# Shaping a minibinder for a Variovorax lipid A deacylase

The target is lipid A deacylase from an unclassified Variovorax, possibly just one domain of it: MRSRSLLRLLAASTVLLGSLPHAGAQERFAPSSVFVQGGSASGTRSLTAGFAWDWDRRWALGPGELGGYFELSLSQWRYDSAAGNGKDHLTQLAFKPVFRWRLDGGASPWFFDAGVGLSLTSSHYETPAKRFSTRFNFGTHLGVGRNFGARGEHELALRVEHFSNGGIKHPNPGENFVQLRYSYRFR

The starting minibinder has 65 residues: DDEDDEDDEEFEEFMAKFDIAAFKLMVEFFPYMFDKEPTDEQVREFLRRAIRLLLALLRRYRRRR

The predicted pose of the binder on its target:
Amino acid sequence: MRSRSLLRLLAASTVLLGSLPHAGAQERFAPSSVFVQGGSASGTRSLTAGFAWDWDRRWALGPGELGGYFELSLSQWRYDSAAGNGKDHLTQLAFKPVFRWRLDGGASPWFFDAGVGLSLTSSHYETPAKRFSTRFNFGTHLGVGRNFGARGEHELALRVEHFSNGGIKHPNPGENFVQLRYSYRFR
Amino acid sequence: DDEDDEDDEEFEEFMAKFDIAAFKLMVEFFPYMFDKEPTDEQVREFLRRAIRLLLALLRRYRRRR
Repeated sequence: MRSRSLLRLLAASTVLLGSLPHAGAQERFAPSSVFVQGGSASGTRSLTAGFAWDWDRRWALGPGELGGYFELSLSQWRYDSAAGNGKDHLTQLAFKPVFRWRLDGGASPWFFDAGVGLSLTSSHYETPAKRFSTRFNFGTHLGVGRNFGARGEHELALRVEHFSNGGIKHPNPGENFVQLRYSYRFR
Repeated sequence: DDEDDEDDEEFEEFMAKFDIAAFKLMVEFFPYMFDKEPTDEQVREFLRRAIRLLLALLRRYRRRR
């Protein structure tokens, strides 16, 4: 019940924020896309929403084209409580620069992403199996995806992402997610 | 069992160093995404380092059972 309410609030907030810049905001502040994402790790599920701002720069790279974007996201993690039977939650804010490579000189709907950024959680992540010593953690991901629609406005991506504090403080076991992302491109 | 624990700790330490290395690489080339024009050699060097990180990750996963 609370997870459904949080999901609806998160989704509504994402839609409202994505709509405001499109409806009348200055183009320099408007995000390029909005996304929602679900993820899974051992004993942990995540739900994420956020915005992305495409970089203007592109580079020819082999048979494809390299570009990228910045993203800002908010996630909710739900996991088994370390104290016993039950669930805990945390909220994660993340900011990530991401490189994107597209096949066919950039014309392909298929792409590969790689990015690394910073995240901050509302509490220390702790499950029966592992404990993070920091609320700050890097997030490093690889992804593959495809755009759909008449102007490529729909996007699906499959991602793997690793979180850790880089060894700043121990224990630092890290956590690995497999994620599925849907994005809508405003432009 | 002791060897498995040591392999897990080594994998965790590798992944932590991988995260820092990837972040450092991203930060080093960040200005070239907006204001500066990188030389062709700078772009190639960035890509060599990124590919080496990816290959190191793939080799580490192959060794993990």

The site lies largely on the target's strands. It includes aromatic residues (Trp55, Trp59, Phe70, Phe99), a hydrophobic stretch (Val116, Leu118, Phe138) and a polar patch (Thr140, His162, Ser164). The binder's first helix makes most of the initial contacts, helped by a loop and a second helix.

All structures and outcomes here are computed, and none has been confirmed by experiment. Each design adds binder mutations to the baseline, the best design so far, and is compared with it.

## Design 1: A16P/F23L/F34W

Q: Does A16P/F23L/F34W bring stronger predicted binding than the baseline's?

A: No, predicted binding weakens sharply, and the binder has no reliable placement. In the baseline, Ala16 meets target Gly166, Phe23 covers the target's hydrophobic stretch, and Phe34 touches target Trp55 and Phe70. Proline may disrupt the first helix, while the other mutations may spoil the aromatic fit.

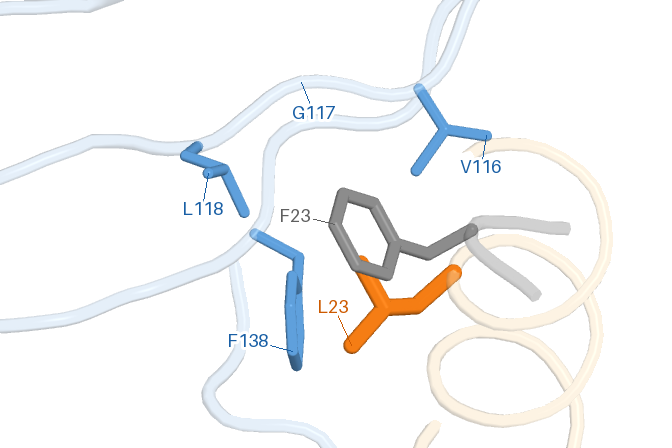
F23L near target Val116, Leu118 and Phe138, with the old side chain gray, the new one orange and target residues blue. Only one of the repeated predictions is pictured each time, with dashes for its possible hydrogen bonds; a bond that most other predictions lack is treated as absent in the text.

## Design 2: A16L/D19V/K36N

Q: Does A16L/D19V/K36N gain or lose predicted affinity?

A: It loses much of its predicted affinity, and no dependable bound structure emerges. Valine cannot reproduce binder Asp19's hydrogen bonds to target Thr140, His162 and Ser164, and leucine may crowd target Gly166. Binder Lys36 bonds to target Arg57 through the backbone, so its replacement is harder to interpret.

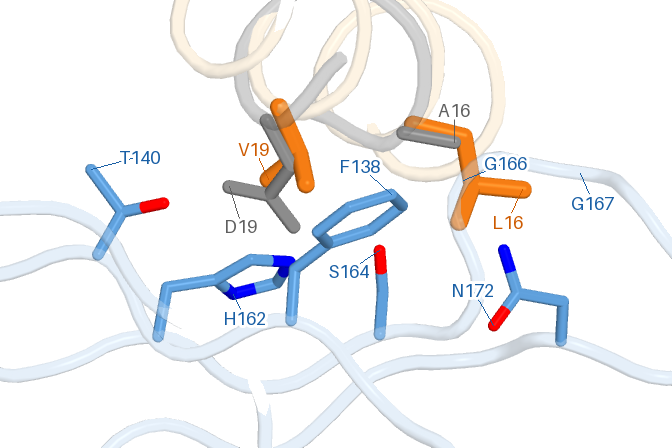
D19V and A16L, overlaid on the baseline pose, near target Thr140, His162, Ser164 and Gly166.

## Design 3: M15I/F23L/L47V

Q: Does M15I/F23L/L47V strengthen the binder's modelled hold?

A: No, the modelled hold gets far weaker, leaving the binder's position uncertain. In the baseline, Met15 rests on target His162, Phe23 on the hydrophobic stretch, and Leu47 on target Leu61. The replacements are all hydrophobic, so reach and shape probably matter too.

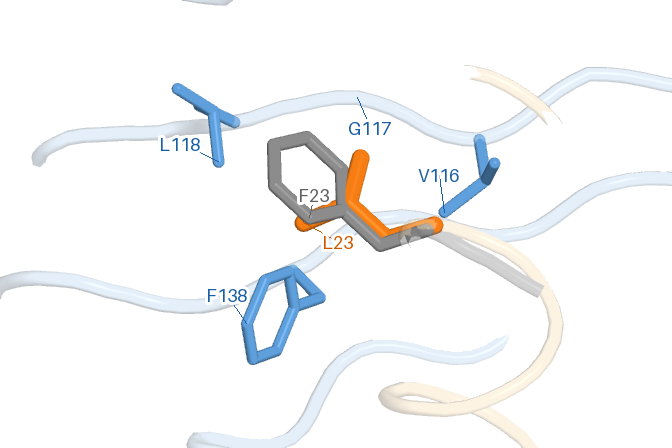
F23L, superimposed on the baseline pose, beside target Val116, Leu118 and Phe138.

## Design 4: M15R/A16Y/Y32Q

Q: What does M15R/A16Y/Y32Q do to predicted binding?

A: Predicted binding becomes much weaker, with no trustworthy arrangement to inspect. Arginine brings charge where methionine lay against target His162, and tyrosine may be too large beside target Gly166. Glutamine replaces binder Tyr32, whose link to target Arg57 is a backbone hydrogen bond.

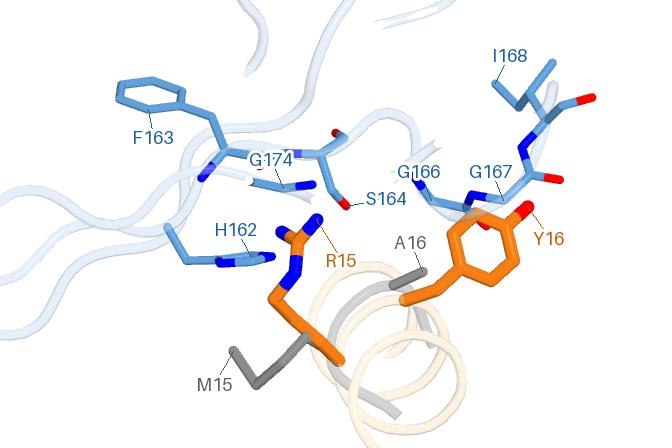
M15R and A16Y, laid onto the baseline pose, near target His162, Ser164 and Gly166.

## Design 5: A16K/M33L/K36A

Q: Is A16K/M33L/K36A expected to bind more strongly than the baseline?

A: No, expected binding falls steeply, and the new contacts cannot be read reliably. A long lysine replaces the alanine facing target Gly166. Branched leucine may also fit less well than flexible binder Met33 among target Trp55, Trp59 and Phe99.

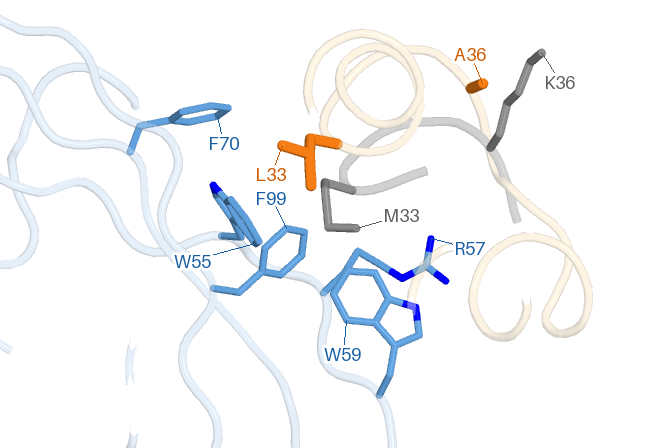
M33L and K36A with target Trp55, Arg57, Trp59 and Phe99.

## Design 6: D19H/F34A/F46W

Q: Does computed affinity rise or fall with D19H/F34A/F46W?

A: Computed affinity falls a long way. Binder His19 keeps hydrogen bonds to target Thr140 and Ser164 but only rests against His162. Binder Ala34 gives up target Trp55 and Phe70, while Trp46 preserves its position's contact with target Phe99. Elsewhere, binder Met33 leaves Phe99 and Lys36 loses its backbone bond to target Arg57. Removing the ring at position 34 is one plausible cost.

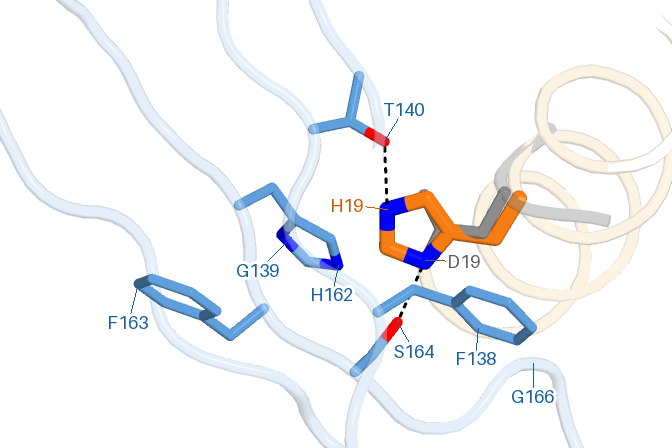
D19H near target Thr140, His162 and Ser164, with the old binder laid onto the new pose.

## Design 7: M26P/Y32M/F34Y

Q: Does M26P/Y32M/F34Y tighten the predicted grip on the target?

A: No, the predicted grip loosens greatly, and the binder finds no convincing position. Proline removes binder Met26's reach toward target Pro97 and Val116 and may kink the helix. Binder Tyr34 also adds a hydroxyl where phenylalanine met the target's aromatic rings.

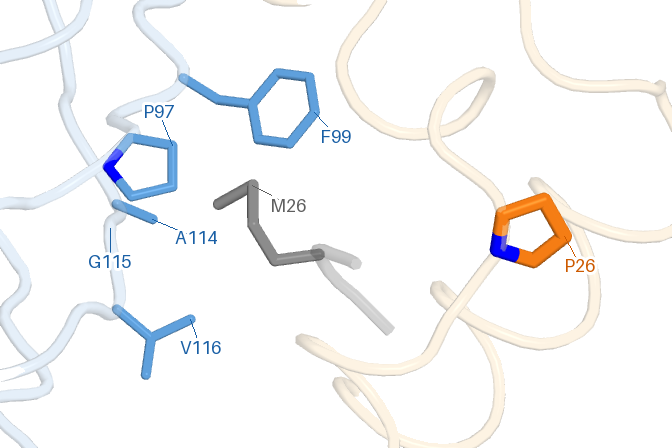
M26P, overlaid on the baseline pose, near target Pro97, Phe99 and Val116.

## Design 8: Y32R/F46L/Y61E

Q: How does Y32R/F46L/Y61E affect modelled binding?

A: Modelled binding becomes weaker. None of the new residues keeps a steady contact. The binder loses Tyr32's backbone bond to target Arg57, Phe46's packing against target Phe99, and Tyr61's faint touch on target Asn176. Binder Glu37's salt bridge to Arg57 also disappears, perhaps because the added arginine disturbs the local charge balance.

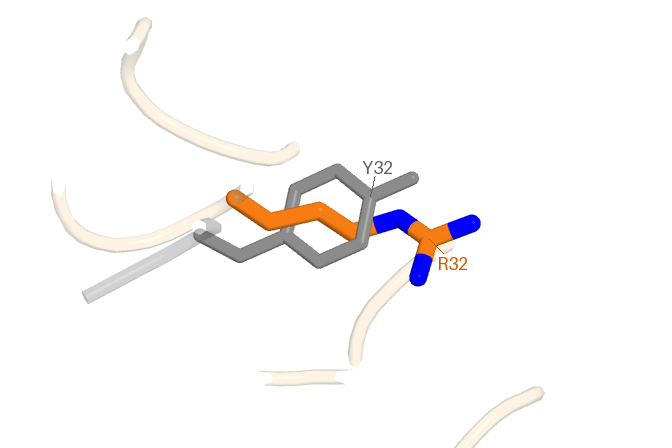
Y32R, with no target residue near enough to be drawn.

## Design 9: A16H/Y32E/P38D

Q: Does A16H/Y32E/P38D improve on the baseline's predicted binding?

A: No, predicted binding is far weaker, and the binding geometry is unresolved. Histidine again adds bulk opposite target Gly166. The other mutations add negative charge to an already acidic binder and remove Pro38, which brushes target Arg57 and Trp59 and may steady the binder's loop.

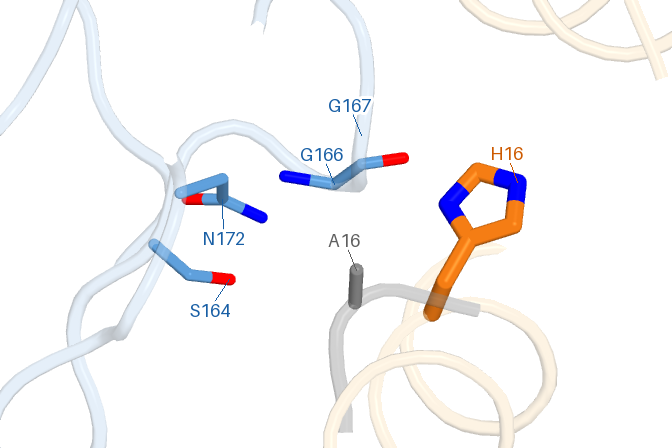
A16H beside target Ser164, Gly166, Gly167 and Asn172.

## Design 10: I20L/R44A/L47M

Q: Does I20L/R44A/L47M gain or lose modelled affinity?

A: It gains modelled affinity. On the binder's second helix, Met47 reaches target Leu66 as well as Leu61, and Ala44 grazes Leu61, where arginine had no steady contact. Binder Leu20 keeps target Phe138 but leaves Gly166. Binder Met33 trades target Trp59 and Phe99 for Phe70, and the backbone bond to target Arg57 passes from binder Lys36 to Asp35.

Better coverage of the target's leucines may explain the gain, although no mutation is tested alone. All three carry forward into the new baseline.

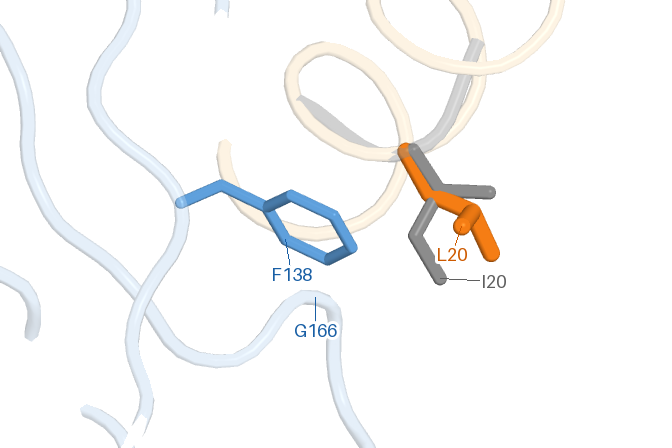
I20L with target Phe138 and Gly166.

## Design 11: E12D/Y32M/M33V

Q: Does E12D/Y32M/M33V strengthen the computed hold on the target?

A: No, the computed hold gets weaker. Binder Asp12 still meets target Pro173, but Val33 keeps only target Trp55, losing Phe70. Binder Met32 drops the backbone bond to target Arg57 and settles on Trp59 and Phe99, which binder Phe29 vacates. That exchange may outweigh gains elsewhere, including binder Lys36's restored bond to Arg57.

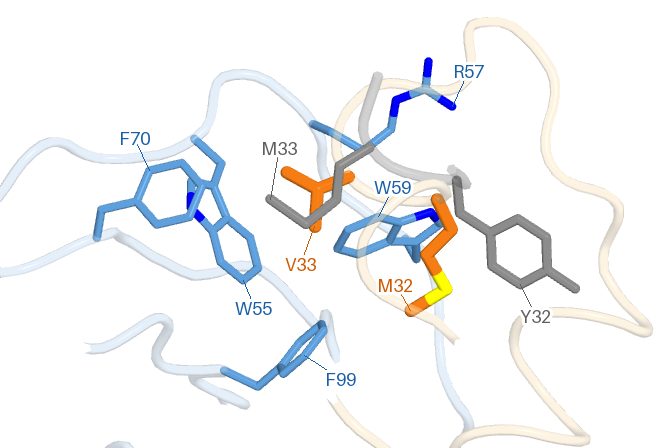
M33V and Y32M among target Trp55, Trp59, Phe70 and Phe99.

## Design 12: E12D/F30L/P31E

Q: What consequence does E12D/F30L/P31E have for predicted binding?

A: Predicted binding becomes stronger. Binder Leu30 retains target Phe70 and Pro97 and adds Trp55, while binder Asp12 stays on target Pro173. Binder Phe23, Val27 and Phe29 gain target Ala12, Val15 and Trp55, respectively. Backbone bonds to target Arg57 are lost, as is binder Met33's contact with Phe70.

Binder Glu31, like the proline before it, has no steady target contact, but removing a helical proline may let its neighbors settle better. The credit cannot be divided, and all three mutations join the baseline.

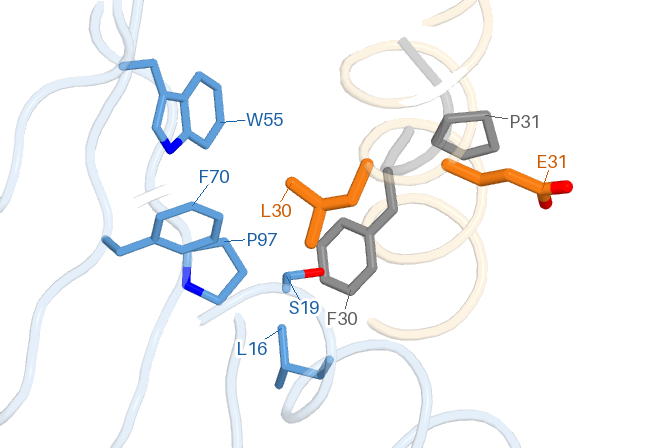
F30L and P31E near target Trp55, Phe70 and Pro97, with the old binder superimposed on the new pose.

## Design 13: F23I/F29L/E37Y

Q: Does F23I/F29L/E37Y yield stronger modelled binding than the baseline?

A: No, modelled binding drops sharply, without a credible docked structure. In the baseline, Phe23 bridges the hydrophobic stretch and target helix residues Ala12 and Leu16, while Phe29 meets target Trp55, Trp59 and Phe99. Smaller aliphatic side chains probably cannot fill these spaces. Binder Glu37 has only a glancing contact with target Arg57 to lose.

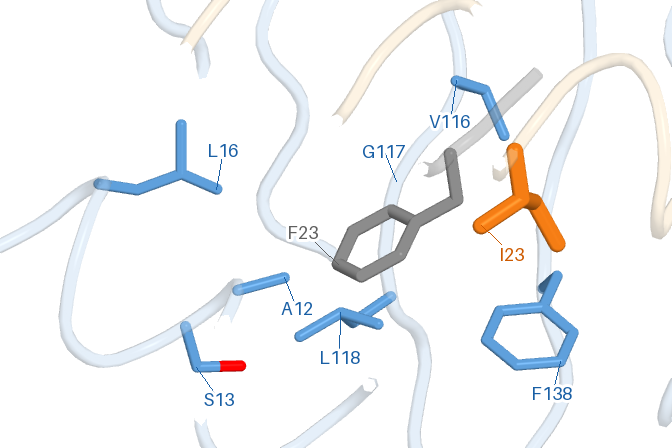
F23I amid target Ala12, Leu16, Val116, Leu118 and Phe138.

## Design 14: M15E/F34R/D40F

Q: Is M15E/F34R/D40F expected to gain or lose affinity?

A: It is expected to lose a great deal, and where it would sit is unclear. Charged residues replace binder Met15, against target His162, and binder Phe34, against target Ser19, His22 and Phe70. Burying those charges may be costly. Phenylalanine also cannot supply binder Asp40's hydrogen bond to the backbone of target Ala60.

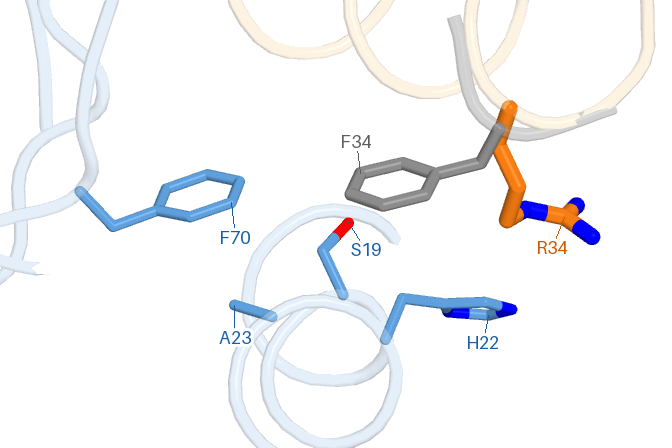
F34R, placed on the baseline pose, near target Ser19, His22 and Phe70.

## Design 15: F23W/E37Y/T39M

Q: Does F23W/E37Y/T39M give the binder a firmer predicted hold?

A: No, the predicted hold is much weaker. Binder Trp23 keeps the hydrophobic stretch and adds target Pro97, but loses target Ala12 and Leu16. Binder Tyr37 leans on target Arg57, and Met39 loses threonine's light touch on target Trp59.

The binder shifts, gaining contacts near its C-terminus while losing those to target Val15 and His22 and a backbone bond to Trp59. The larger ring may be prying it away from the target's helical surface.

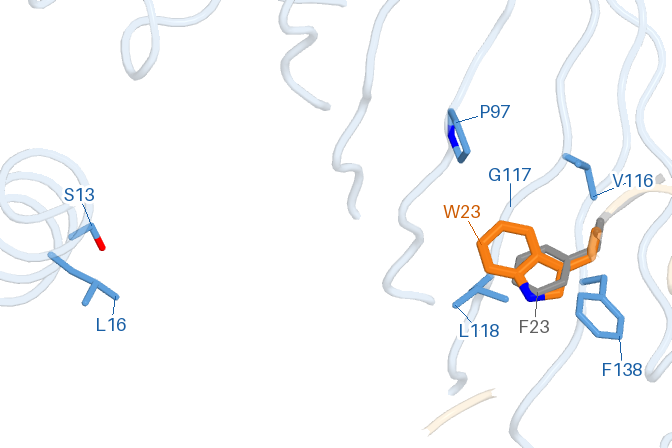
F23W with target Leu16, Pro97, Val116 and Phe138.

## Design 16: A16Q/M33V/M47W

Q: What happens to computed binding with A16Q/M33V/M47W?

A: Computed binding becomes far weaker. Binder Gln16 adds a hydrogen bond to target Gly167's backbone, Val33 exchanges target Trp55 for a backbone bond to Arg57, and Trp47 keeps target Leu61, Leu66 and Phe99. These local changes hardly explain the drop. It may instead reflect binder Phe23 and Val27 losing contacts with the target helix.

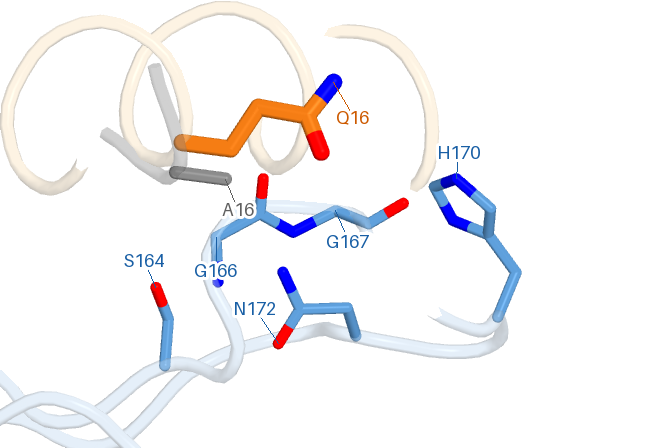
A16Q beside target Gly166, Gly167 and Asn172.

## Design 17: F18M/D19G/K24E

Q: Does F18M/D19G/K24E bring about stronger predicted binding?

A: No, predicted binding roughly matches the baseline, which stays in place. Binder Gly19 gives up the hydrogen bonds to the polar patch, Met18 loses a marginal contact with target Thr140, and Met47 leaves target Leu61. Meanwhile, binder Glu24 turns a like-charge encounter with target Arg8 into a salt bridge. The effects may cancel, or the hydrogen bonds may matter less than they appear to.

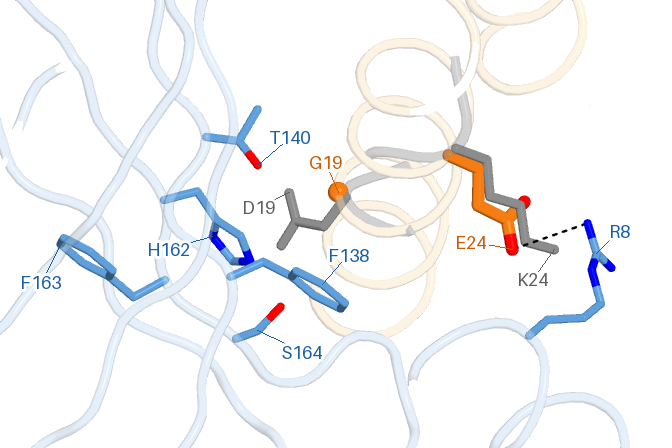
D19G and K24E with target Arg8, Thr140, His162 and Ser164.

## Design 18: M15N/F34L/E37A

Q: Does M15N/F34L/E37A raise or lower modelled affinity?

A: It lowers modelled affinity greatly, and no well-defined complex forms in the prediction. Asparagine is shorter and more polar than the methionine on target His162, and leucine lacks the ring that meets target His22 and Phe70. Either seems a likelier cost than losing binder Glu37's slight contact with target Arg57.

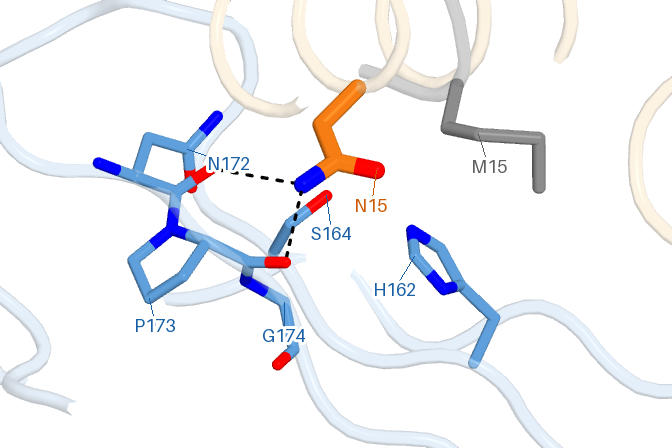
M15N near target His162, Ser164 and Pro173.

## The resulting binder: E12D/I20L/F30L/P31E/R44A/L47M

Design 12, which includes the mutations of design 10, is the best overall. Its interface is modelled with confidence, and its predicted binding is far stronger than the starting design's.

Its sequence is: DDEDDEDDEEFDEFMAKFDLAAFKLMVEFLEYMFDKEPTDEQVAEFMRRAIRLLLALLRRYRRRR

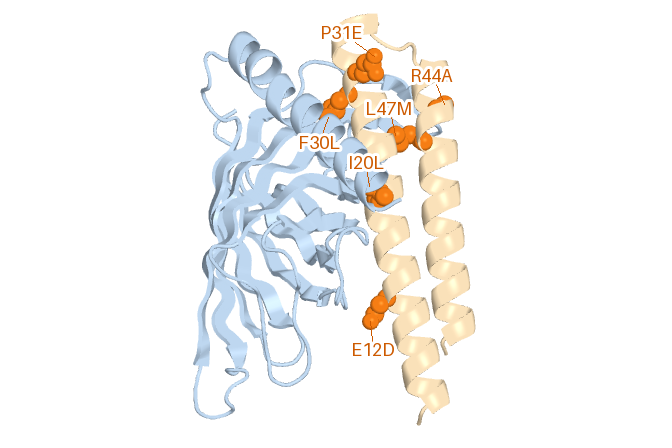
The whole final complex, with the target pale blue, the binder pale orange and side chains that differ from the start as orange spheres.

## What this target wants from a binder

The predictions favor a hydrophobic helix face that meets both the target's strands and its helical surface. Because mutations always come in groups, the preferences at single positions are inferences.

At the center, they favor phenylalanine at binder position 23, between target Leu16 and the hydrophobic stretch. Every design with leucine, isoleucine or tryptophan there fares far worse. Binder Phe29 and Phe34 supply rings for the target's aromatic residues, while Leu20, Met26, Val27, Leu30 and Met33 fill in the surrounding surface. On the second helix, flexible Met47 suits target Leu61 and Leu66, and binder Asp40 bonds to the target backbone.

Near the polar patch, the predictions favor methionine at binder position 15 and a small alanine at 16, opposite target Gly166. Binder Asp19 provides hydrogen bonds, though glycine is tolerated alongside F18M/K24E. An acidic residue at position 24, facing target Arg8, merits testing alone.

The predictions argue against new prolines in the first helix, bulk at position 16, charge at 15 or 34, and valine at 33. Backbone bonds to target Arg57 appear expendable when the hydrophobic face fits well.